Student: The target is the Clp R domain of heat shock protein 100 from Trypanosoma brucei brucei.

Target sequence: SDRQCTNAAQTALSDAVESARKHNNGFVDPAHLALVLFKNEDGLASRVLRKLNAGTVLEPLAARVGALPEQRPRPRSITFSSDGGCAQHRRAEANRVGDSLIAVDHLLIGLFECKEVEAIMKAAHASKKAVEGALLELRKG

Starting nanobody: QLQLVESGGGLVQAGGSMRLSCAASRNIIIYEVGWHRQAPGKQRELVAKILVGVTDYADSVKGRFTISRDNTKNTVYLQMNSLKVEDTAVYYCAAVDIITREAYWGQGTQVTVSS

The two are predicted to dock like this:
């Protein structure tokens, strides 16, 4: 197989693409990915959310998806992810997606590179640090 | 910093086929990769894109062009069949991190379709 990420991470990415298509969005937004990660009841991200009692992030994430631009009904051209409105100003770690195998925890932590998603998470007290701590605790148990 | 290098362009007769390659300098699994083209006097347009294995195409190339990905080589391909003179353009590969929205572009490769 030509694995560059775990099966769970690949499924999450595929589910995010499908979510974008269902909402008639022409690109995948970090909120699509966040929602599919958090709504997978068997997944690591959902367990983090429950551990932090941060389920209140789901509504504003869904609202963000609902506010995303919709594709034209008869597309002669298609839209691309660079057309999205999520501002990223920090230098992400250059090796987040380097040669390492990408797992669900990497995707979850990566969401904090999107300022809008970070703000939603922080309002529910699910800061990047809190999420990292929860991930560490779940690996112990 | 992600680098993209296109190759495979050149001269081809109408009705012919050509495959473009976009080699990435590192793992691109979380990137949406798109092939864009710009003909003389026209705006650059996205013709095909791929994320994880889900593809989409502009109506003008649907059925004739196929985008694909080989993650072991960090390479995305554009197979162009049944080429028409109007497909003549500089073709650019672009990759966008779907989380950060950081975008990277190649230098472009010329495709010329003669009648």
């Amino acid at each position: 197989s030509d694995r560059q990420c775990t099966n769970a991470a690949q499924t999450a990415l595929s589910d995010a693409v499908e979510s974008a298509r269902k909402h008639n969005n022409g690109f995948v937004d970090p909120a699509h990915l966040a929602l599919v990660l958090f709504k997978n009841e068997d997944g690591l991200a959902s367990r983090v959310l429950r551990k932090l009692n941060a389920g209140t992030v789901l509504e504003p994430l869904a609202a963000r998806v609902g506010a995303l631009p919709e594709q034209r009904p008869r597309p002669r051209s298609i839209t691309f992810s660079s057309d999205g409105g999520c501002a990223q100003h920090r230098r992400a770690e250059a090796n987040r997606v380097g040669d390492s195998l990408i797992a669900v925890d990497h995707l979850l932590i990566g969401l904090f590179e999107c300022k809008e998603v970070e703000a939603i998470m922080k309002a529910a007290h699910a800061s990047k640090k809190a999420v990292e701590g929860a991930l560490l605790e779940l690996r112990k148990g | 910093q992600l680098q993209l290098v296109e190759s495979g362009g050149g001269l081809v007769q109408a009705g012919g086929s050509m495959r473009l390659s976009c080699a990435a300098s590192r793992n691109i699994i979380i990137y949406e990769v798109g092939w864009h083209r710009q003909a003389p006097g026209k705006q650059r347009e996205l013709v095909a894109k791929i994320l994880v294995g889900v593809t989409d195409y502009a109506d003008s190339v649907k059925g004739r062009f196929t985008i694909s990905r080989d993650n072991t080589k960090n390479t995305v391909y554009l197979q162009m069949n049944s080429l028409k003179v109007e497909d003549t353009a500089v073709y650019y590969c672009a990759a966008v991190d779907i989380i950060t929205r950081e975008a990277y572009w190649g230098q472009g490769t010329q495709v010329t379709v003669s009648s």

Tutor: All structures and mutation effects here come from computer predictions, with nothing measured.

Student: The first round mutates the nanobody's threonine 100 to asparagine. In CDR3, Thr100 rests against target Gln88 and Glu113. What happens?

Tutor: It is predicted to be very harmful. No reliable pose emerges, so contacts cannot say why. The starting design remains the template for further mutations.

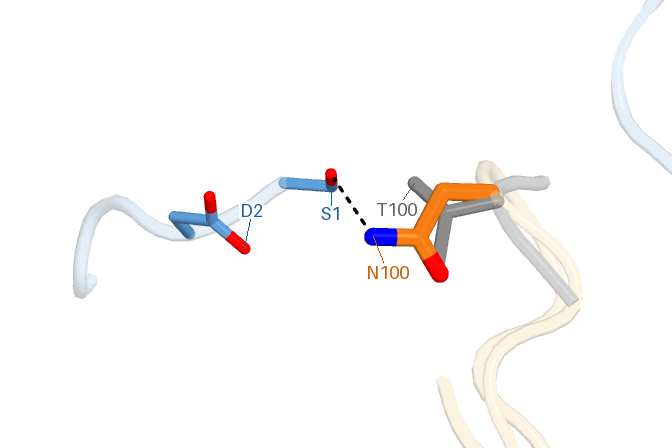
Threonine 100 to asparagine, with the old binder overlaid on the new pose near target Ser1 and Asp2 (old side chain gray, new orange, target blue). These views use one predicted model apiece and draw its polar contacts as dashes; the text counts only contacts that most of the models share.

Student: What about valine 96 to lysine? This CDR3 valine touches target Phe80, Ser81 and Ser82.

Tutor: Also very harmful, by prediction, and the nanobody cannot be placed with confidence. A long, charged side chain probably suits the phenylalanine's surface poorly.

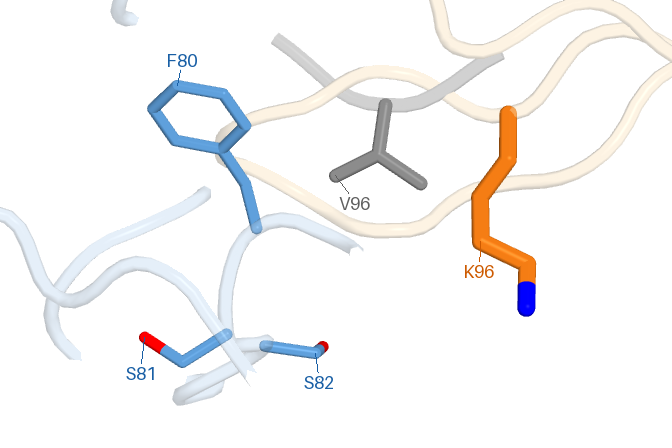
Valine 96 to lysine, beside target Phe80, Ser81 and Ser82.

Student: And isoleucine 99 to leucine, where CDR3 meets target Leu33 and Gly110?

Tutor: That is predicted to be helpful, and Leu99 joins the template. It touches target Gly110 and Leu111. Moving the branch outward may fit this nonpolar side chain better against the helix.

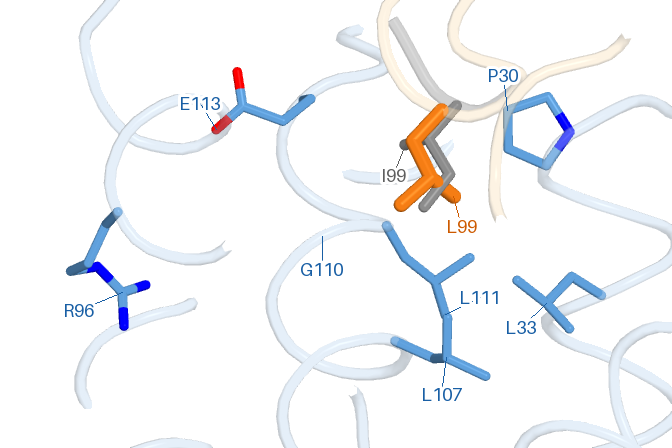
Isoleucine 99 to leucine, among target Leu33, Gly110 and Leu111.

Student: In CDR2, Leu51 lies against target Val17 and Val28. How does leucine 51 to isoleucine fare?

Tutor: The prediction is that it is harmful, so it is dropped. Ile51 keeps both neighbors, leaving no obvious local cause, though the salt bridge from nanobody Asp56 to target Arg76 disappears.

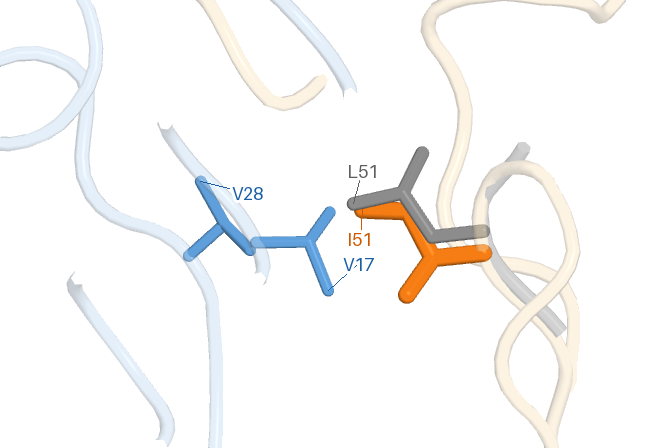
Leucine 51 to isoleucine, beside target Val17 and Val28.

Student: With Leu99 present, Thr100 touches target Glu113. What does threonine 100 to asparagine do here?

Tutor: It comes out as harmful, and the template stands. Asn100 hydrogen-bonds to target Glu113, but the nanobody shifts and its Glu32 loses contact with target Phe80 and its hydrogen bonds to target Ser81. Those losses may outweigh the gain.

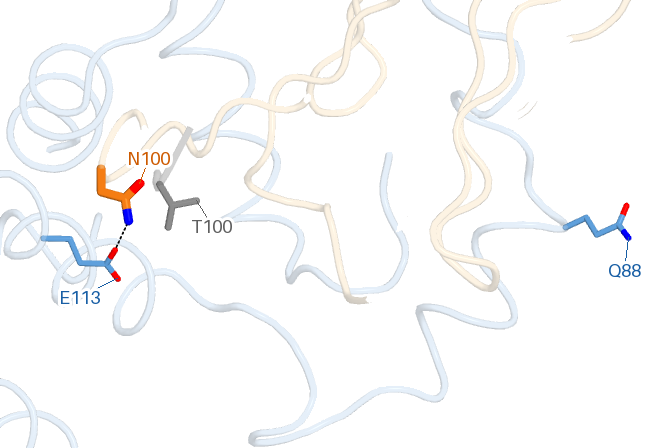
Threonine 100 to asparagine, near target Gln88 and Glu113.

Student: The next round combines valine 54 to tyrosine, aspartate 97 to serine, threonine 100 to asparagine and alanine 103 to proline. Val54, in CDR2, touches target Val17. In CDR3, Asp97 has no consistent partner, Thr100 meets target Glu113, and Ala103 grazes target Ser82.

Tutor: Together they are predicted to be helpful, and all enter the template. Tyr54 lies along the target helix at Ser14, Val17, Glu18 and Arg21, hydrogen-bonding to Glu18. Asn100 hydrogen-bonds to target Glu113, Pro103 settles against target Ser82, and Ser97 remains unengaged. The tyrosine's broad ring and hydroxyl plausibly suit that partly polar helix, but no single mutation can take the credit.

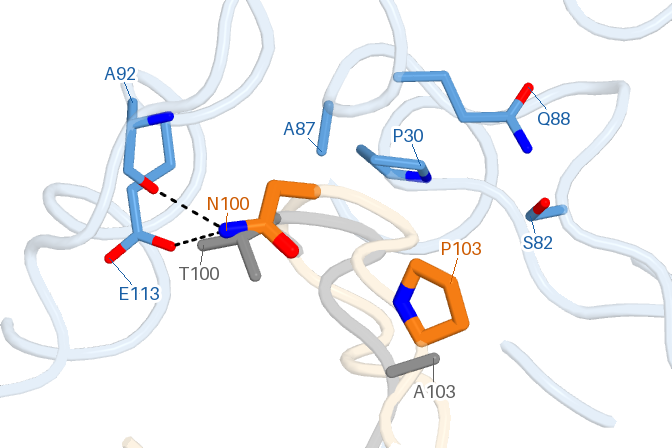
Threonine 100 to asparagine and alanine 103 to proline, with target Ser82, Gln88 and Glu113.

Student: What of asparagine 27 to leucine, leucine 51 to phenylalanine, tyrosine 57 to valine and alanine 94 to isoleucine? Asn27, in CDR1, touches target Gln4, Leu51 meets target Val17 and Val28, and Ala94 meets target Phe80. Tyr57 has no regular contact.

Tutor: This set is predicted to be very harmful and is discarded. In a shifted pose, Leu27 lies along target residues 99 to 102, Phe51 touches target Leu13 and Val17, and neither Val57 nor Ile94 holds a contact. Nanobody Glu32, His36 and Leu46 all leave target Phe80, which may explain the damage.

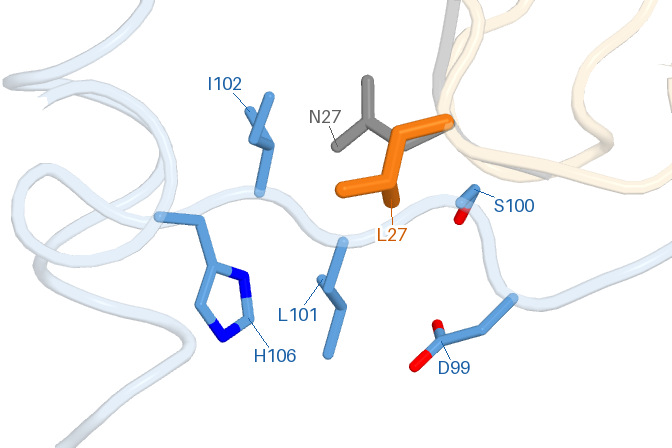
Asparagine 27 to leucine, with the old binder overlaid on the new pose near target Asp99, Ser100, Leu101 and Ile102.

Student: Arg26 in CDR1 only brushes target Asn95. Does arginine 26 to asparagine matter?

Tutor: It is predicted to be harmless but brings no gain, so Arg26 stays. Asn26 hydrogen-bonds to the backbone of target Asn95. The arginine's charge seems dispensable.

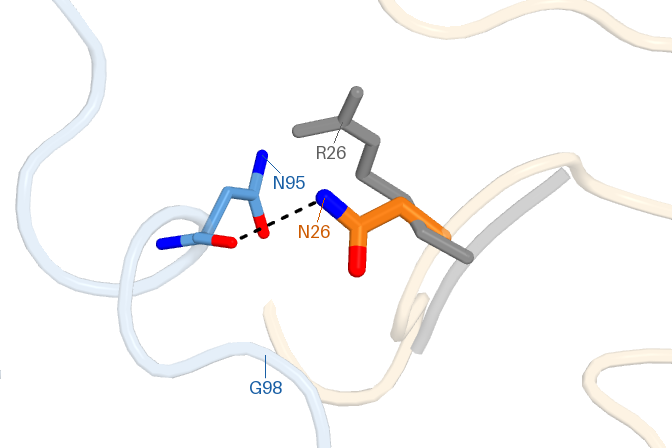
Arginine 26 to asparagine, near target Asn95 and Gly98.

Student: And alanine 94 to isoleucine alone, where the base of CDR3 touches target Phe80?

Tutor: The prediction is essentially unchanged, making it harmless, and the template keeps alanine. Ile94 still touches that ring, so there seems to be room. This mutation alone does not explain the earlier combination's result.

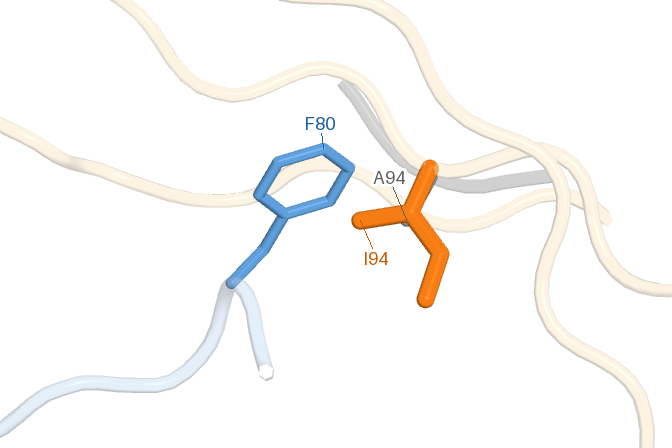
Alanine 94 to isoleucine, beside target Phe80.

Student: Next come isoleucine 30 to phenylalanine, valine 52 to glycine, tyrosine 54 to histidine and leucine 99 to isoleucine. The old residues touch, respectively, target Ile102, Leu13, the helix around Glu18, and Gly110.

Tutor: The predicted effect is very harmful, and none is kept. The nanobody moves, putting Phe30 on target Leu107 and Gly110, and Ile99 on target Pro30 and Glu113. His54 hydrogen-bonds to target Arg21 instead of Glu18, and Gly52 only skims the helix. Perhaps the new phenylalanine displaces CDR3 while glycine gives up nonpolar contact.

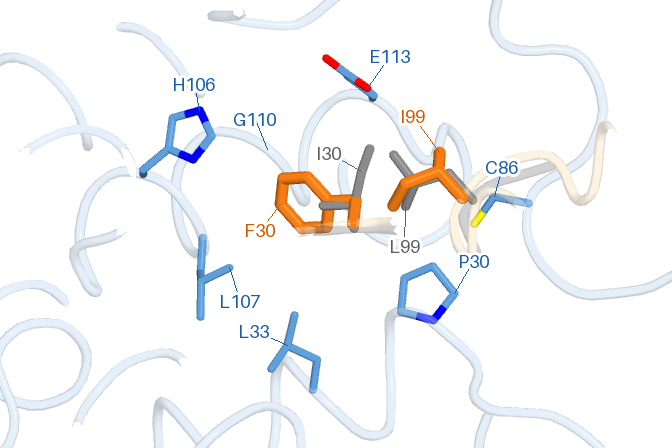
Leucine 99 to isoleucine and isoleucine 30 to phenylalanine, with the old binder overlaid on the new pose near target Pro30, Leu107, Gly110 and Glu113.

Student: How about asparagine 27 to phenylalanine, tyrosine 54 to asparagine, isoleucine 98 to phenylalanine and leucine 99 to tyrosine? Asn27 touches target Gln4, Tyr54 the target's Glu18 helix, Ile98 target Leu13 and Val28, and Leu99 target Gly110.

Tutor: They are predicted to be very harmful, so the template holds. The pose is a different one: Phe27 meets target Thr6, Asn54 moves to target Ile78, Phe98 reaches target Leu33 and Phe80, and Tyr99 hydrogen-bonds to the backbone of target Leu107. The added rings may be too bulky for the previous arrangement.

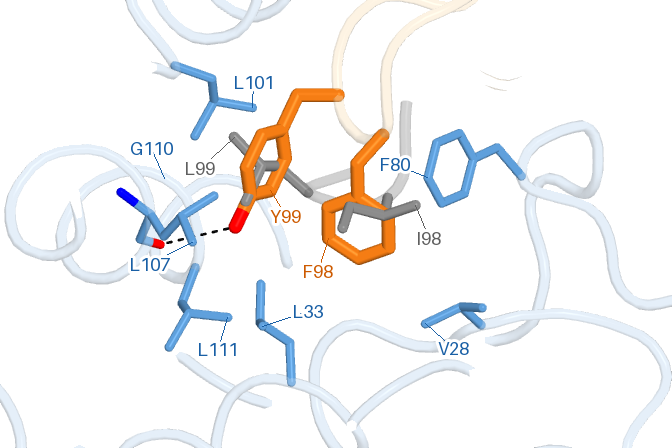
Leucine 99 to tyrosine and isoleucine 98 to phenylalanine, among target Val28, Leu33, Phe80 and Leu107.

Student: Lys49 in CDR2 touches target Ile78 and hydrogen-bonds to the backbone of target Gly26. What follows from lysine 49 to valine?

Tutor: Even alone, it is predicted to be very harmful, and lysine stays. Val49 hardly reaches target Arg76, and the shifted nanobody loses contacts with target Phe80. Valine lacks both the length and the amino group for that backbone bond, which likely anchors the pose.

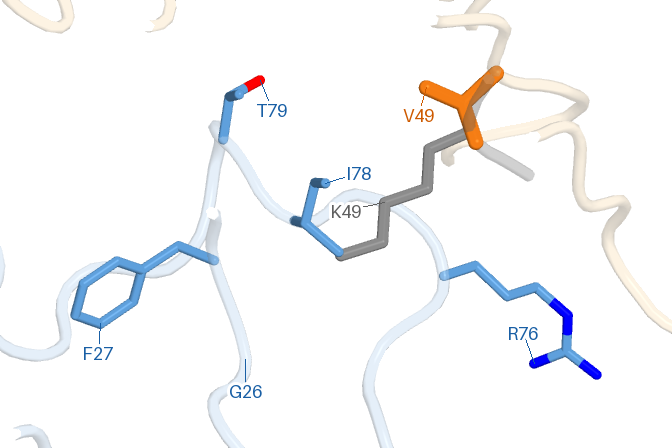
Lysine 49 to valine, with target Gly26, Arg76 and Ile78.

Student: Another round joins isoleucine 30 to glutamine, lysine 49 to serine, tyrosine 54 to arginine and tyrosine 57 to methionine. Ile30 touches target Ile102, Lys49 target Gly26 and Ile78, and Tyr54 the target's Glu18 helix, while Tyr57 lacks a stable partner.

Tutor: Very harmful, says the prediction, and the set is dropped. There is no dependable pose to inspect. Losing Lys49 is a reasonable suspect, though the other mutations may contribute.

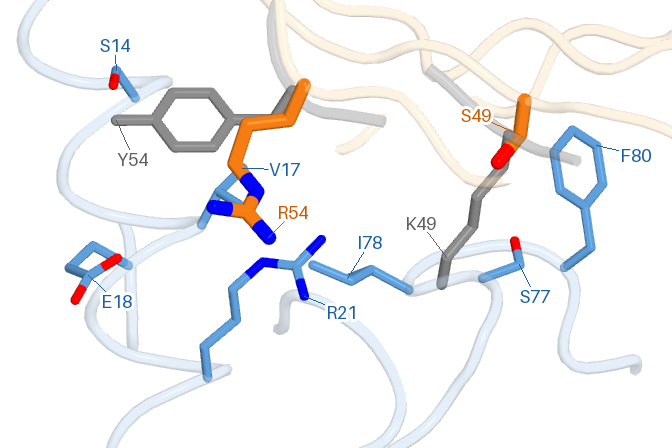
Tyrosine 54 to arginine and lysine 49 to serine, with target Glu18, Arg21, Ile78 and Phe80.

Student: Asn100 hydrogen-bonds to target Glu113. What about asparagine 100 to arginine?

Tutor: Despite the opposite charges, it is predicted to be very harmful, and Asn100 remains. The pose is too uncertain to supply a reason.

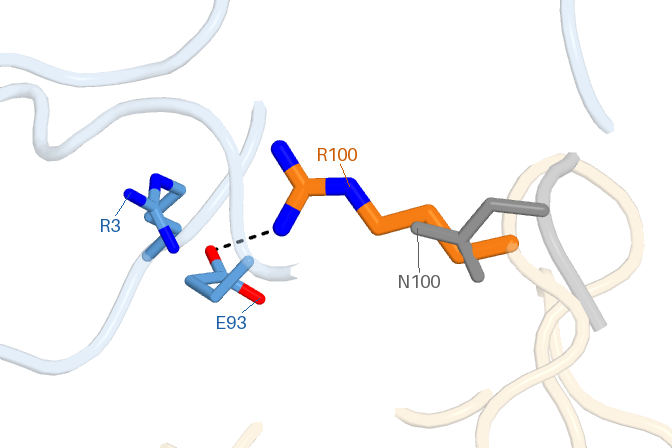
Asparagine 100 to arginine, with the old binder overlaid on the new pose near target Arg3 and Glu93.

Student: And tyrosine 54 to asparagine, alanine 58 to tyrosine, leucine 99 to tryptophan and asparagine 100 to tyrosine? Tyr54 covers the target's Glu18 helix, Ala58 has no lasting contact, Leu99 meets target Gly110, and Asn100 meets target Glu113.

Tutor: That combination is predicted to be harmful and is not kept. Asn54 hydrogen-bonds to target Ser14, Tyr58 touches target Ser77, Trp99 spreads over target Val97, Leu107, Gly110 and Glu113, and Tyr100 hydrogen-bonds to target Arg91. The pose moves, and these contacts may not repay the lost ones.

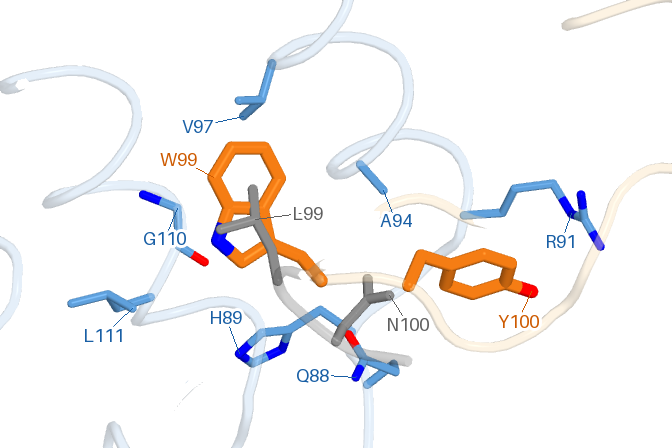
Leucine 99 to tryptophan and asparagine 100 to tyrosine, among target Gln88, Arg91, Val97 and Gly110.

Student: Leu51 still touches target Val17 and Val28. What does leucine 51 to isoleucine do on this template?

Tutor: Here it is predicted to be helpful, and it is kept. Ile51 touches only target Val17, while nanobody Asn27 gains a hydrogen bond to target Gln4. The contacts do not clearly explain the reversal, but the mutations adopted since the earlier attempt presumably alter the fit.

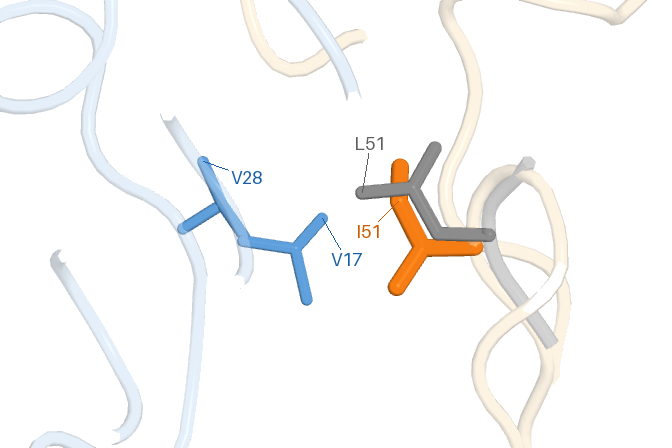
Leucine 51 to isoleucine, with target Val17 and Val28.

Student: Which design is best overall?

Tutor: This one, carrying Ile51, Tyr54, Ser97, Leu99, Asn100 and Pro103. Its interface is confidently modelled and predicted to be far better than the starting one.

Final nanobody: QLQLVESGGGLVQAGGSMRLSCAASRNIIIYEVGWHRQAPGKQRELVAKIIVGYTDYADSVKGRFTISRDNTKNTVYLQMNSLKVEDTAVYYCAAVSILNREPYWGQGTQVTVSS

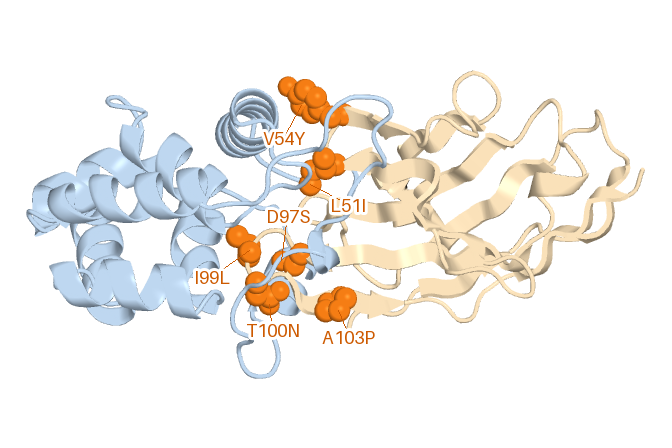
The final complex, with the target pale blue, the nanobody pale orange and the mutated side chains as orange spheres.

Student: So what does this target want from a binder?

Tutor: The predictions favor surrounding target Phe80 with nanobody Glu32, His36, Leu46, Val96 and a nonpolar residue at 94, with a long lysine at 49 reaching the target backbone at Gly26 and Thr79. Along the target helix from Leu13 to Arg21, they favor aliphatic side chains at nanobody positions 51 and 52, plus Tyr54, although its support comes from a combination. In CDR3, they prefer Leu99 against target Gly110 and Leu111, and a small, neutral polar residue at 100 beside target Glu113.

They disfavor shortening Lys49, placing lysine at 96 or arginine at 100, and the combinations that put aromatic rings at 30, 51, 98 or 99. Close choices, such as leucine or isoleucine at 51, depend on the rest of the nanobody and deserve another look whenever the template changes.